User: The target is a DUF4760 domain-containing protein from Betaproteobacteria.

Target sequence: MTRPEWIQSAGYVIAAVVAAFSIFSYFYTQKKQRSLDIVKFSLDQHRRLFDDEVLFEILNLIDSEDTEQRKLAAPSMGNKKRKLITFFEEMVLLVRAGYMSEDFALYMFGYYAMQARNNQHFMTDISTDHADFGIFFDFAEQYDQKKEVIKVSRVGITP

Starting 77-residue minibinder: GQTLLEYARDIKAYYRRKYEALRREVLERRRRNAGDPDAVRDADAELAMLERQHGRNKRYMEGIIAVLEEMEAAEAQ

This is the structural model for those sequences.
């Protein structure tokens, strides 16, 4: 290999290394941006839980003493309670689709899902058929099993 | 643009402002009904509920903020 050919070959090798690094850097940046978007979306859904007038009313009753919690059993609360159940099921479906990490969903939403599932007044007139709300039941049980070890971490934010 | 850490801090501040507004509203109702023991008891129960609810949301946001701060610190090295 002559000096000109050696210089040209070294240039091709350098160009290949730069291209490989650029491709890697692009994918790393895209993965990091997706993880940050997931966190922002999850924060938005947590805020929605407290901004939606219907959801917030139900959460306040869940957080109240038993005398106020009894209001959850009223027939007029049925659709409001099902709206909350559907909200939790939406979060689980997003986890299954890869748009939210399981640990993050449990951290942000698991407490109220478990509290709702275990409240006899909330469960009044709510179907216990797994075909109807099984996603909600499973999520609440999953939180109950994991509540002592759930924490947000760098790994949980970056899937 | 706003960073995710700035956004998380804004949400924590939003929860605090919501709590303070609701607390102020309950305290005003408590004062107006000071002569009714049942109304005072109900207001005090509501204040306790609001404080517990805000405490939970504050802890959730503090946990997320701590992780985001750790990630930024690691990137600066």
């Amino acid at each position: 290999m002559t000096r000109p050919e050696w210089i040209q070959s070294a240039g091709y090798v350098i160009a290949a290394v730069v291209a490989a690094f650029s491709i890697f850097s692009y994918f790393y940046t895209q993965k990091k941006q997706r993880s940050l978007d997931i966190v922002k979306f999850s924060l938005d859904q947590h805020r929605r839980l407290f901004d939606d007038e219907v959801l917030f009313e139900i959460l306040n009753l869940i957080d109240s003493e038993d005398t106020e919690q009894r209001k959850l059993a009223a027939p007029s609360m049925g659709n409001k309670k099902r709206k909350l159940i559907t909200f939790f099921e939406e979060m689980v479906l997003l986890v299954r689709a890869g748009y939210m990490s399981e640990d993050f969903a449990l951290y942000m939403f698991g407490y109220y899902a478990m509290q709702a599932r275990n409240n006899q007044h909330f469960m009044t007139d709510i179907s216990t058929d797994h075909a109807d709300f099984g996603i909600f039941f499973d999520f609440a049980e999953q939180y109950d099993q994991k509540k002592e070890v759930i924490k947000v971490s760098r790994v949980g934010i970056t899937p | 643009g706003q960073t995710l850490l700035e956004y998380a801090r804004d949400i924590k501040a939003y929860y605090r402002r919501k709590y303070e507004a609701l607390r102020r509203e309950v305290l005003e109702r408590r004062r107006r009904n000071a002569g009714d023991p049942d109304a005072v008891r109900d207001a005090d129960a509501e204040l306790a509920m609001l404080e517990r609810q805000h405490g939970r949301n504050k802890r959730y946001m503090e946990g997320i903020i701590a992780v985001l701060e750790e990630m930024e610190a690691a990137e600066a090295q």

What is the site like?

Advisor: It is mostly helical, mixing nonpolar and aromatic target residues (L43, F50, Y107) with charged ones (R47, D63). Two binder helices lie against it. Every structure and outcome here is predicted, and none is measured. Names like L43 always mean target residues, while "position" refers to the binder.

User: The Q at position 53 touches F50 and hydrogen-bonds to N60 and D63. After Q to L at position 53, does the binder bind more or less avidly?

Advisor: Far less avidly, the prediction says. Leucine contacts F56 and Y112 instead, and position 56 loses its hydrogen bonds to Y111 and Y112. A nonpolar side chain probably leaves this polar patch unsatisfied. The start remains the running best.

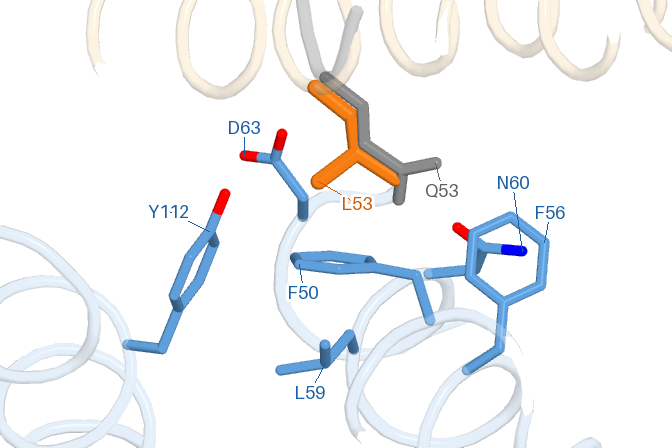
Q to L at position 53, with the old side chain gray, the new one orange, and target F50, F56, N60, D63 and Y112 blue. Dashes in these pictures mark polar contacts in a single prediction; the text follows the consensus of the predictions, so the two can differ.

User: Does I to M at position 11, where isoleucine touches L43, make the binder stickier?

Advisor: No, it is predicted to be about equally sticky, so the edit is dropped. Methionine adds R47, but positions 7 and 15 lose some packing, perhaps cancelling the gain.

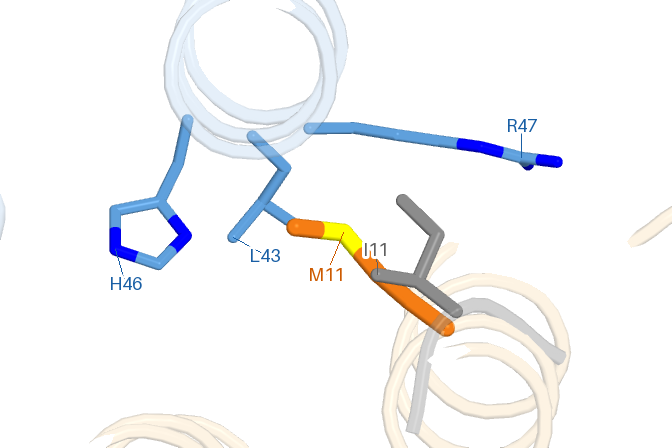
I to M at position 11, with target L43 and R47.

User: Sort A to V at position 45, where alanine grazes E65: stronger binder, weaker binder, or no change?

Advisor: Weaker, as modelled. Valine rests against E65, whose charge may make it a poor partner for a greasy group.

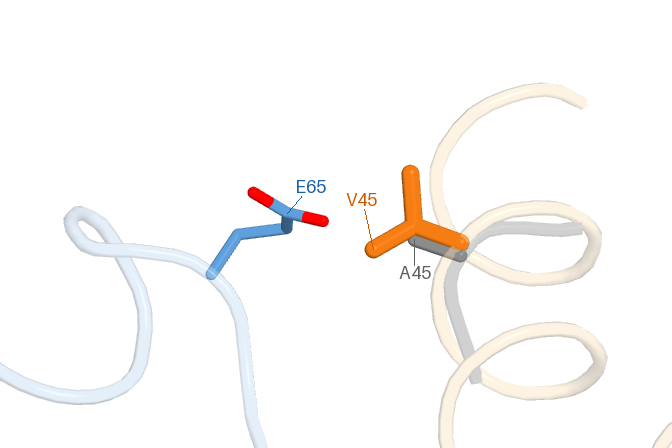
A to V at position 45, with target E65.

User: Take I to R at position 11, R to K at position 56 and G to L at position 63. Isoleucine touches L43, arginine bonds to D63, Y111 and Y112, and glycine skims Y107 and V152. Is the hold reduced?

Advisor: Yes, the predicted hold is greatly reduced. The new arginine pairs with D51 but sits near the like-charged R47. Lysine keeps only packing against Y111, and leucine adds little. Repulsion and lost bonds may both contribute.

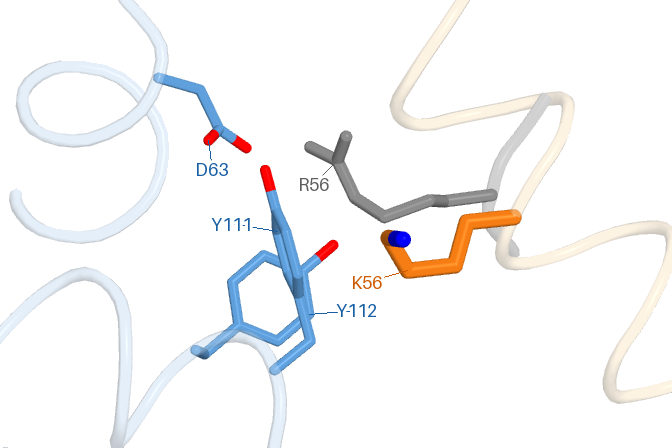
R to K at position 56, with target D63, Y111 and Y112.

User: Tell me what L to F at position 4 does to affinity. Leucine lies against L36, V39 and K40.

Advisor: It lowers predicted affinity. The ring trades nonpolar V39 for acidic D37, suggesting that it fits this patch poorly.

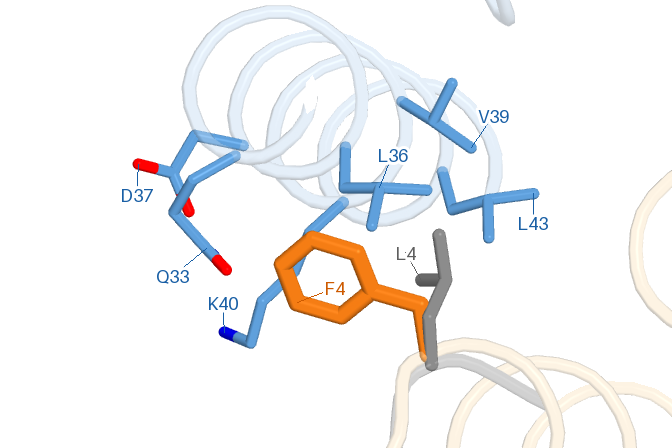
L to F at position 4, with target L36, D37, V39 and K40.

User: Is the binder improved by L to Y at position 4, Q to S at position 53 and N to M at position 57? The first two have the contacts already described, and asparagine touches F50.

Advisor: It appears not; computed binding worsens sharply. Tyrosine also trades V39 for D37, adding a hydrogen bond. Serine hardly reaches N60 and D63, while methionine touches F50 and Y112. Losing glutamine's bonds is plausibly part of the cost.

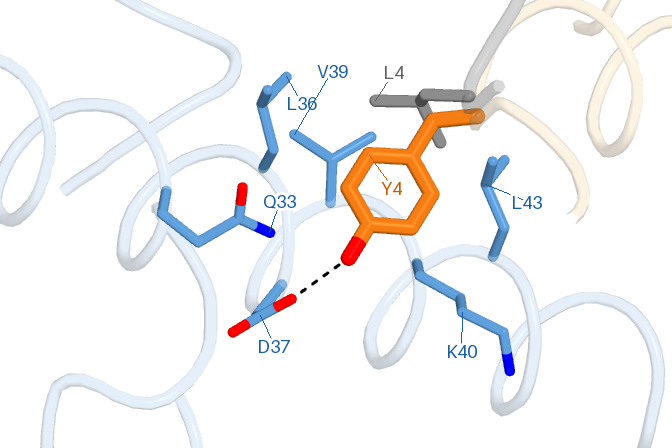
L to Y at position 4, with target L36, D37, V39 and K40.

User: The Y at position 60 meets Y107 through packing and a backbone hydrogen bond. After Y to I at position 60, is binding more or less avid?

Advisor: More avid, by prediction, and this mutant becomes the running best. Isoleucine keeps both interactions, so the contacts don't explain the gain.

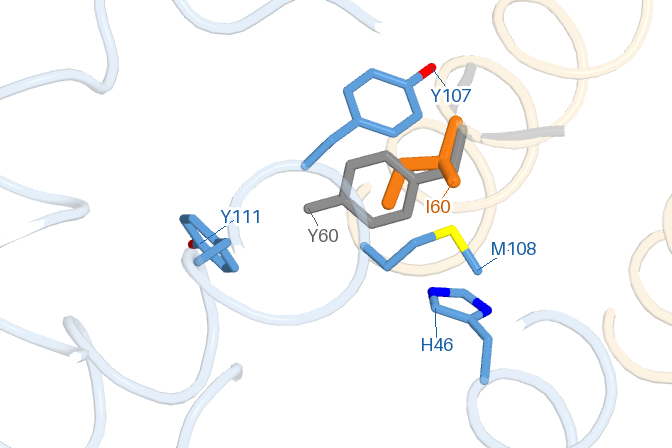
Y to I at position 60, with target H46, Y107 and M108.

User: Do K to R at position 18, Q to F at position 53 and I to L at position 60 make it stickier? Lysine touches F56 and bonds to the F50 backbone, glutamine bonds to N60 and D63, and isoleucine meets Y107.

Advisor: No, less sticky, as modelled. All three pack more widely: arginine adds F50, phenylalanine F56, L59 and Y112, and leucine H46 and M108. But glutamine's hydrogen bonds and position 56's salt bridge vanish, which extra packing apparently cannot repay.

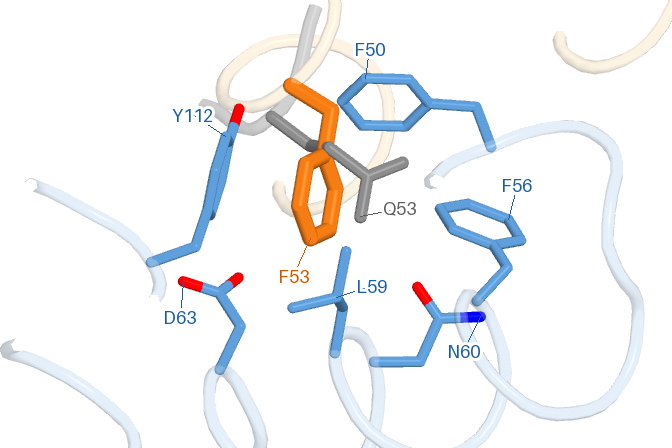
Q to F at position 53, with target F50, F56, N60, D63 and Y112.

User: Sort this mutant as stronger, weaker or unchanged: R to F at position 56, I to V at position 64 and E to Q at position 75. Arginine bonds to D63, Y111 and Y112, isoleucine nestles among L43, F104, Y107 and M108, and glutamate pairs with K32.

Advisor: A weaker binder is predicted. Phenylalanine only packs against the two tyrosines, valine scarcely reaches its neighbours, and glutamine hydrogen-bonds to K32. Lost salt bridges or looser packing could be responsible.

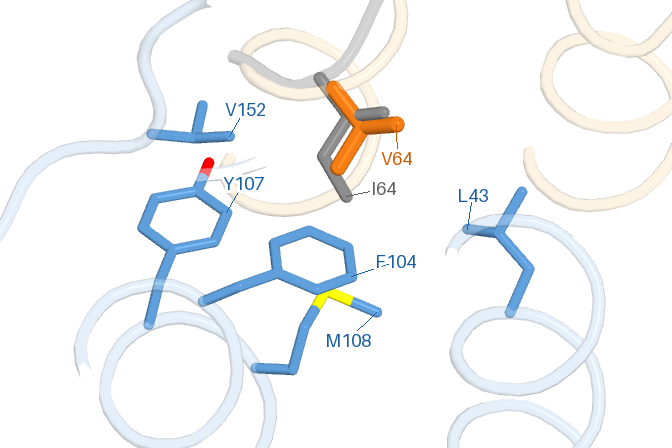
I to V at position 64, with target L43, F104, Y107 and M108.

User: Do V to A at position 26, I to E at position 60 and I to V at position 64 reduce the hold? Position 26 has no lasting target contact, and both isoleucines touch the Y107 patch.

Advisor: No, the computed hold is about the same, and the running best stands. Alanine stays out of contact, glutamate keeps Y107 and bonds to H46, and valine packs against F104 alone. The edits may be mild or may offset each other.

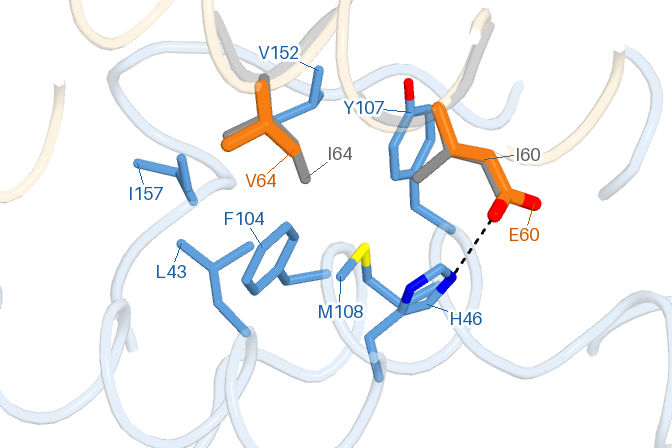
I to V at position 64 and I to E at position 60, with target H46, F104 and Y107.

User: Tell me what Q to Y at position 53, replacing the partner of N60 and D63, does to affinity.

Advisor: It lowers expected affinity greatly. Tyrosine bonds to the L59 backbone and touches D63 and Y112, while position 56 loses its bonds to D63 and Y111. The ring probably disrupts that polar network.

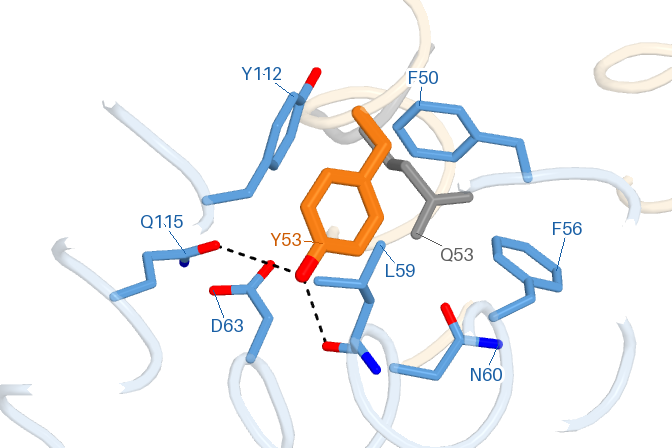
Q to Y at position 53, with target L59, N60, D63 and Y112.

User: Is the binder improved by Y to W at position 14, Y to E at position 15 and R to L at position 56? The first tyrosine contacts R47 and D51, the second H46, R47 and F50, and arginine D63, Y111 and Y112.

Advisor: It appears not; predicted binding is far worse. The mutant cannot be placed reliably on the target, so its contacts are unknown. Replacing three hydrogen-bonding residues together may be too much.

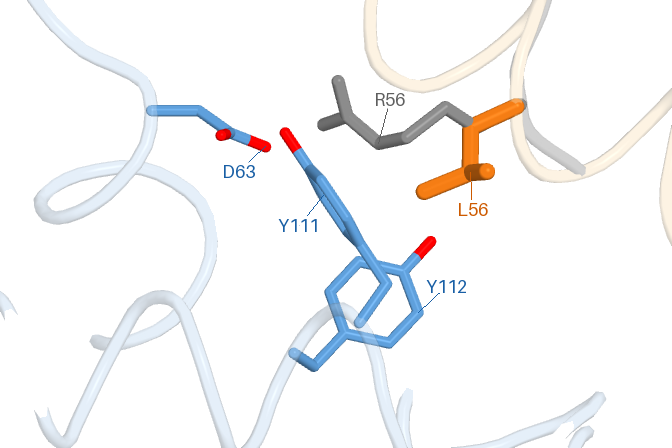
R to L at position 56, with target D63, Y111 and Y112.

User: After K to F at position 18, R to G at position 52 and N to T at position 57, is binding more or less avid? Lysine and arginine bond to the backbones of F50 and D63 respectively, and asparagine touches F50.

Advisor: Less avid, as computed. Phenylalanine touches F56 and threonine F50, but both backbone bonds disappear. That loss may matter, as may glycine's tendency to loosen helices.

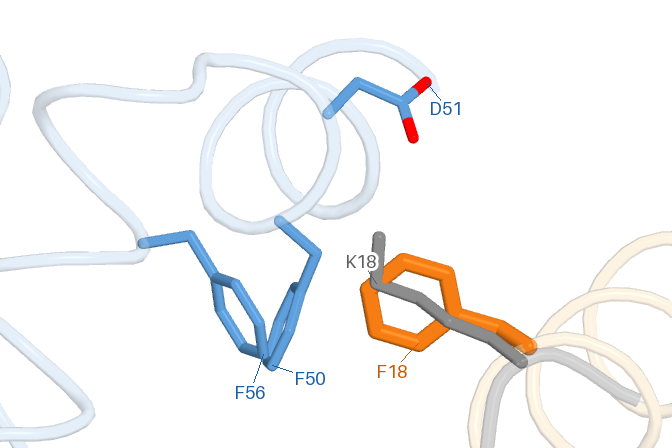
K to F at position 18, with target F50, D51 and F56.

User: Does A to R at position 45, where alanine just brushes E65, make it stickier?

Advisor: No, about equally sticky in the prediction, so alanine stays. Arginine forms a salt bridge with E65, but such pairs may earn little when water competes.

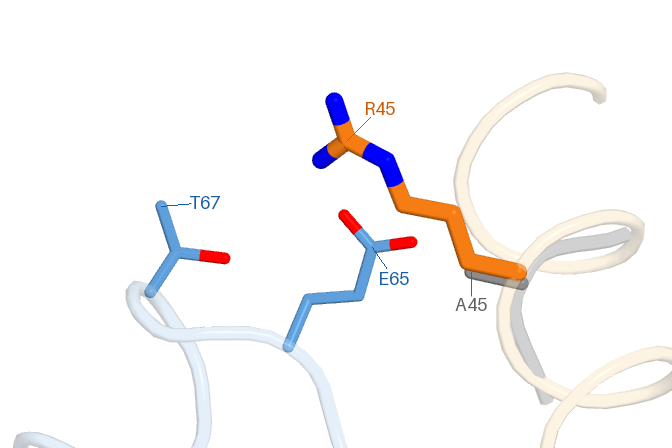
A to R at position 45, with target E65 and T67.

User: Sort I to L at position 11: stronger, weaker or no change? In the running best, this isoleucine has no persistent target contact.

Advisor: Stronger, as modelled, making this the running best. Leucine reaches L43 and R47. Its branch lies farther from the backbone, which likely suits both the gap and the helix.

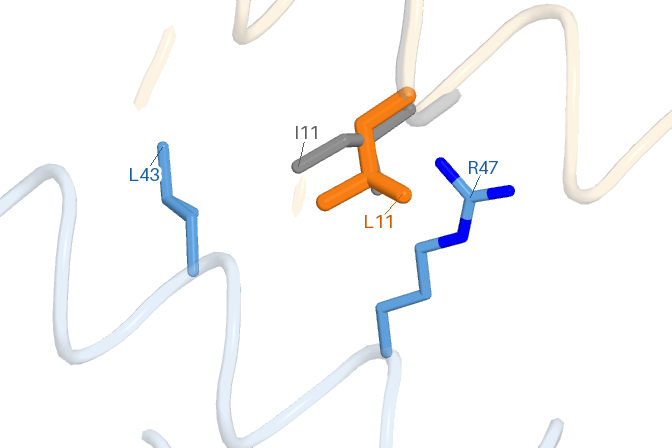
I to L at position 11, with target L43 and R47.

User: Do L to P at position 4, Y to H at position 7 and H to E at position 54 reduce the hold? Leucine touches L36, V39 and K40, tyrosine touches K40 and L43 and bonds to D44, and histidine lacks a steady partner.

Advisor: No, the predicted hold becomes firmer, and all three join the running best. Positions 4 and 7 keep their contacts, and position 54 still has none. Position 2's backbone now bonds to K40, position 61 reaches H46, and position 68 reaches I157. Proline is often tolerated at a helix's start, and the binder may settle better, but no single edit can be credited.

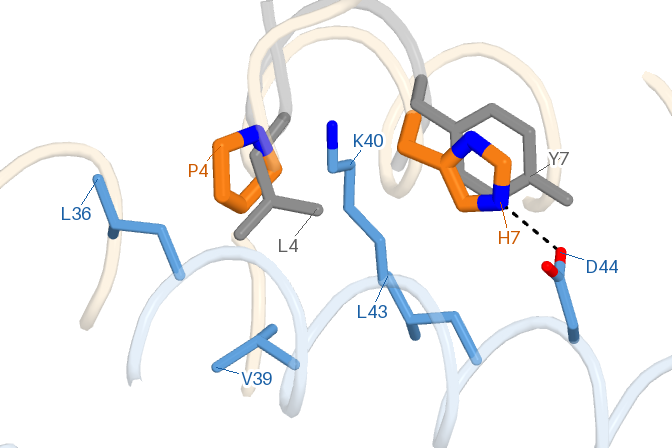
L to P at position 4 and Y to H at position 7, with target L36, V39, K40, L43 and D44.

User: Tell me what M to L at position 49, M to S at position 61 and A to V at position 74 do to affinity. The first methionine touches N60 and D63, the second L43 and H46, and alanine grazes R154.

Advisor: They lower computed affinity. Leucine contacts D63 and S64, serine loses touch with the target, and valine still only grazes R154. A gap left beside L43 is one plausible cause.

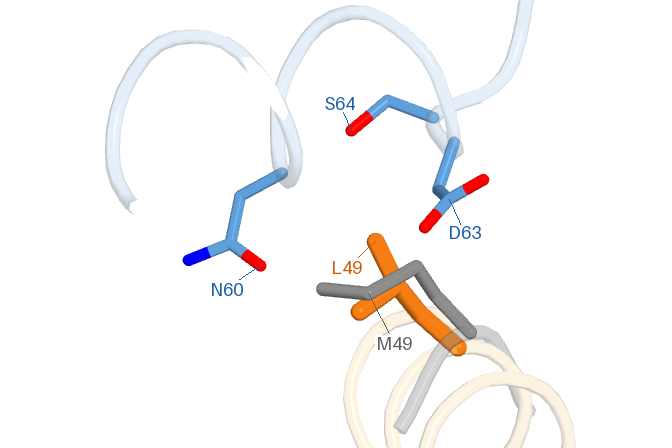
M to L at position 49, with target N60, D63 and S64.

User: Is the binder improved by E to W at position 75, where glutamate pairs with K32?

Advisor: It appears not; modelled binding hardly changes, and glutamate stays. Tryptophan finds no stable contact, suggesting that this salt bridge is dispensable.

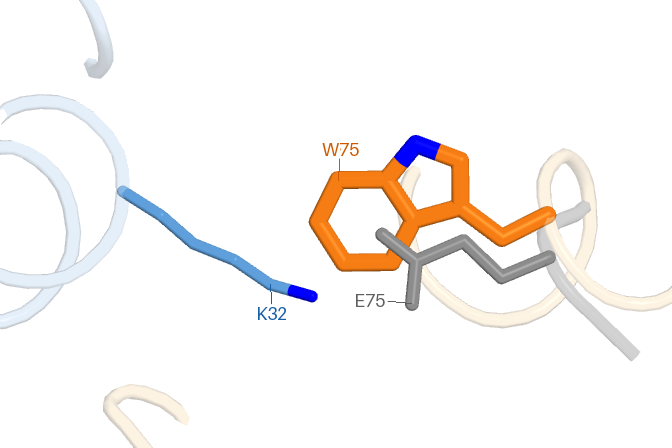
E to W at position 75, with target K32.

User: After I to M at position 64, where isoleucine touches L43, F104, Y107 and M108, is binding more or less avid?

Advisor: Apparently neither; predicted binding looks unchanged, so isoleucine stays. Methionine gives up L43 for V152 and I157, perhaps an even exchange of nonpolar contacts.

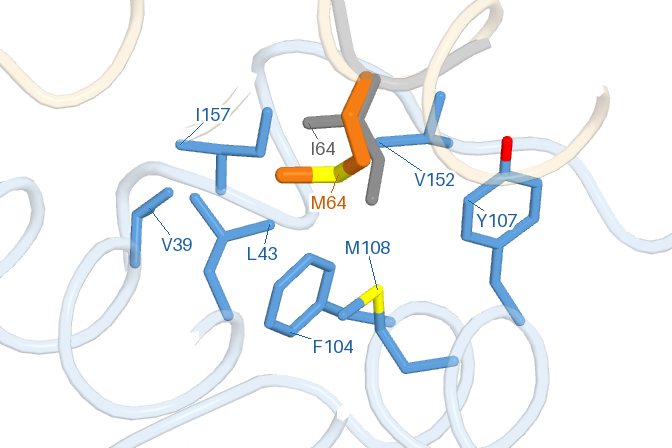
I to M at position 64, with target L43, F104, Y107, M108, V152 and I157.

User: Which design is best overall?

Advisor: It carries P at position 4, H at 7, L at 11, E at 54 and I at 60, and is predicted to bind far better than the start, with a confidently modelled interface.

Its sequence: GQTPLEHARDLKAYYRRKYEALRREVLERRRRNAGDPDAVRDADAELAMLERQEGRNKRIMEGIIAVLEEMEAAEAQ

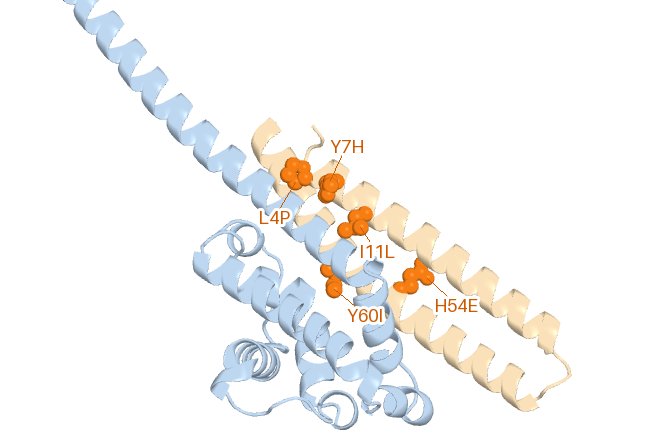
The final complex, target pale blue and binder pale orange, with side chains that differ from the start as orange spheres.

User: What does this target want from a binder?

Advisor: The predictions favor a polar network around D63: glutamine at position 53, supported by arginine at position 56. Every mutant replacing either fares worse, though only position 53 is changed alone. They also favor keeping tyrosines at positions 14 and 15, lysine at 18 and methionine at 61, on evidence from combined edits.

Along L43 and Y107, they favor aliphatic side chains: leucine at position 11, isoleucine over tyrosine at 60, and isoleucine or methionine at 64. Proline at position 4, histidine at 7 and glutamate at 54 are favored as a set, while salt bridges from positions 45 and 75 seem to add little. The predictions argue against aromatic rings at position 4, valine at 45, and trading the hydrogen bonds around D63 for bulk.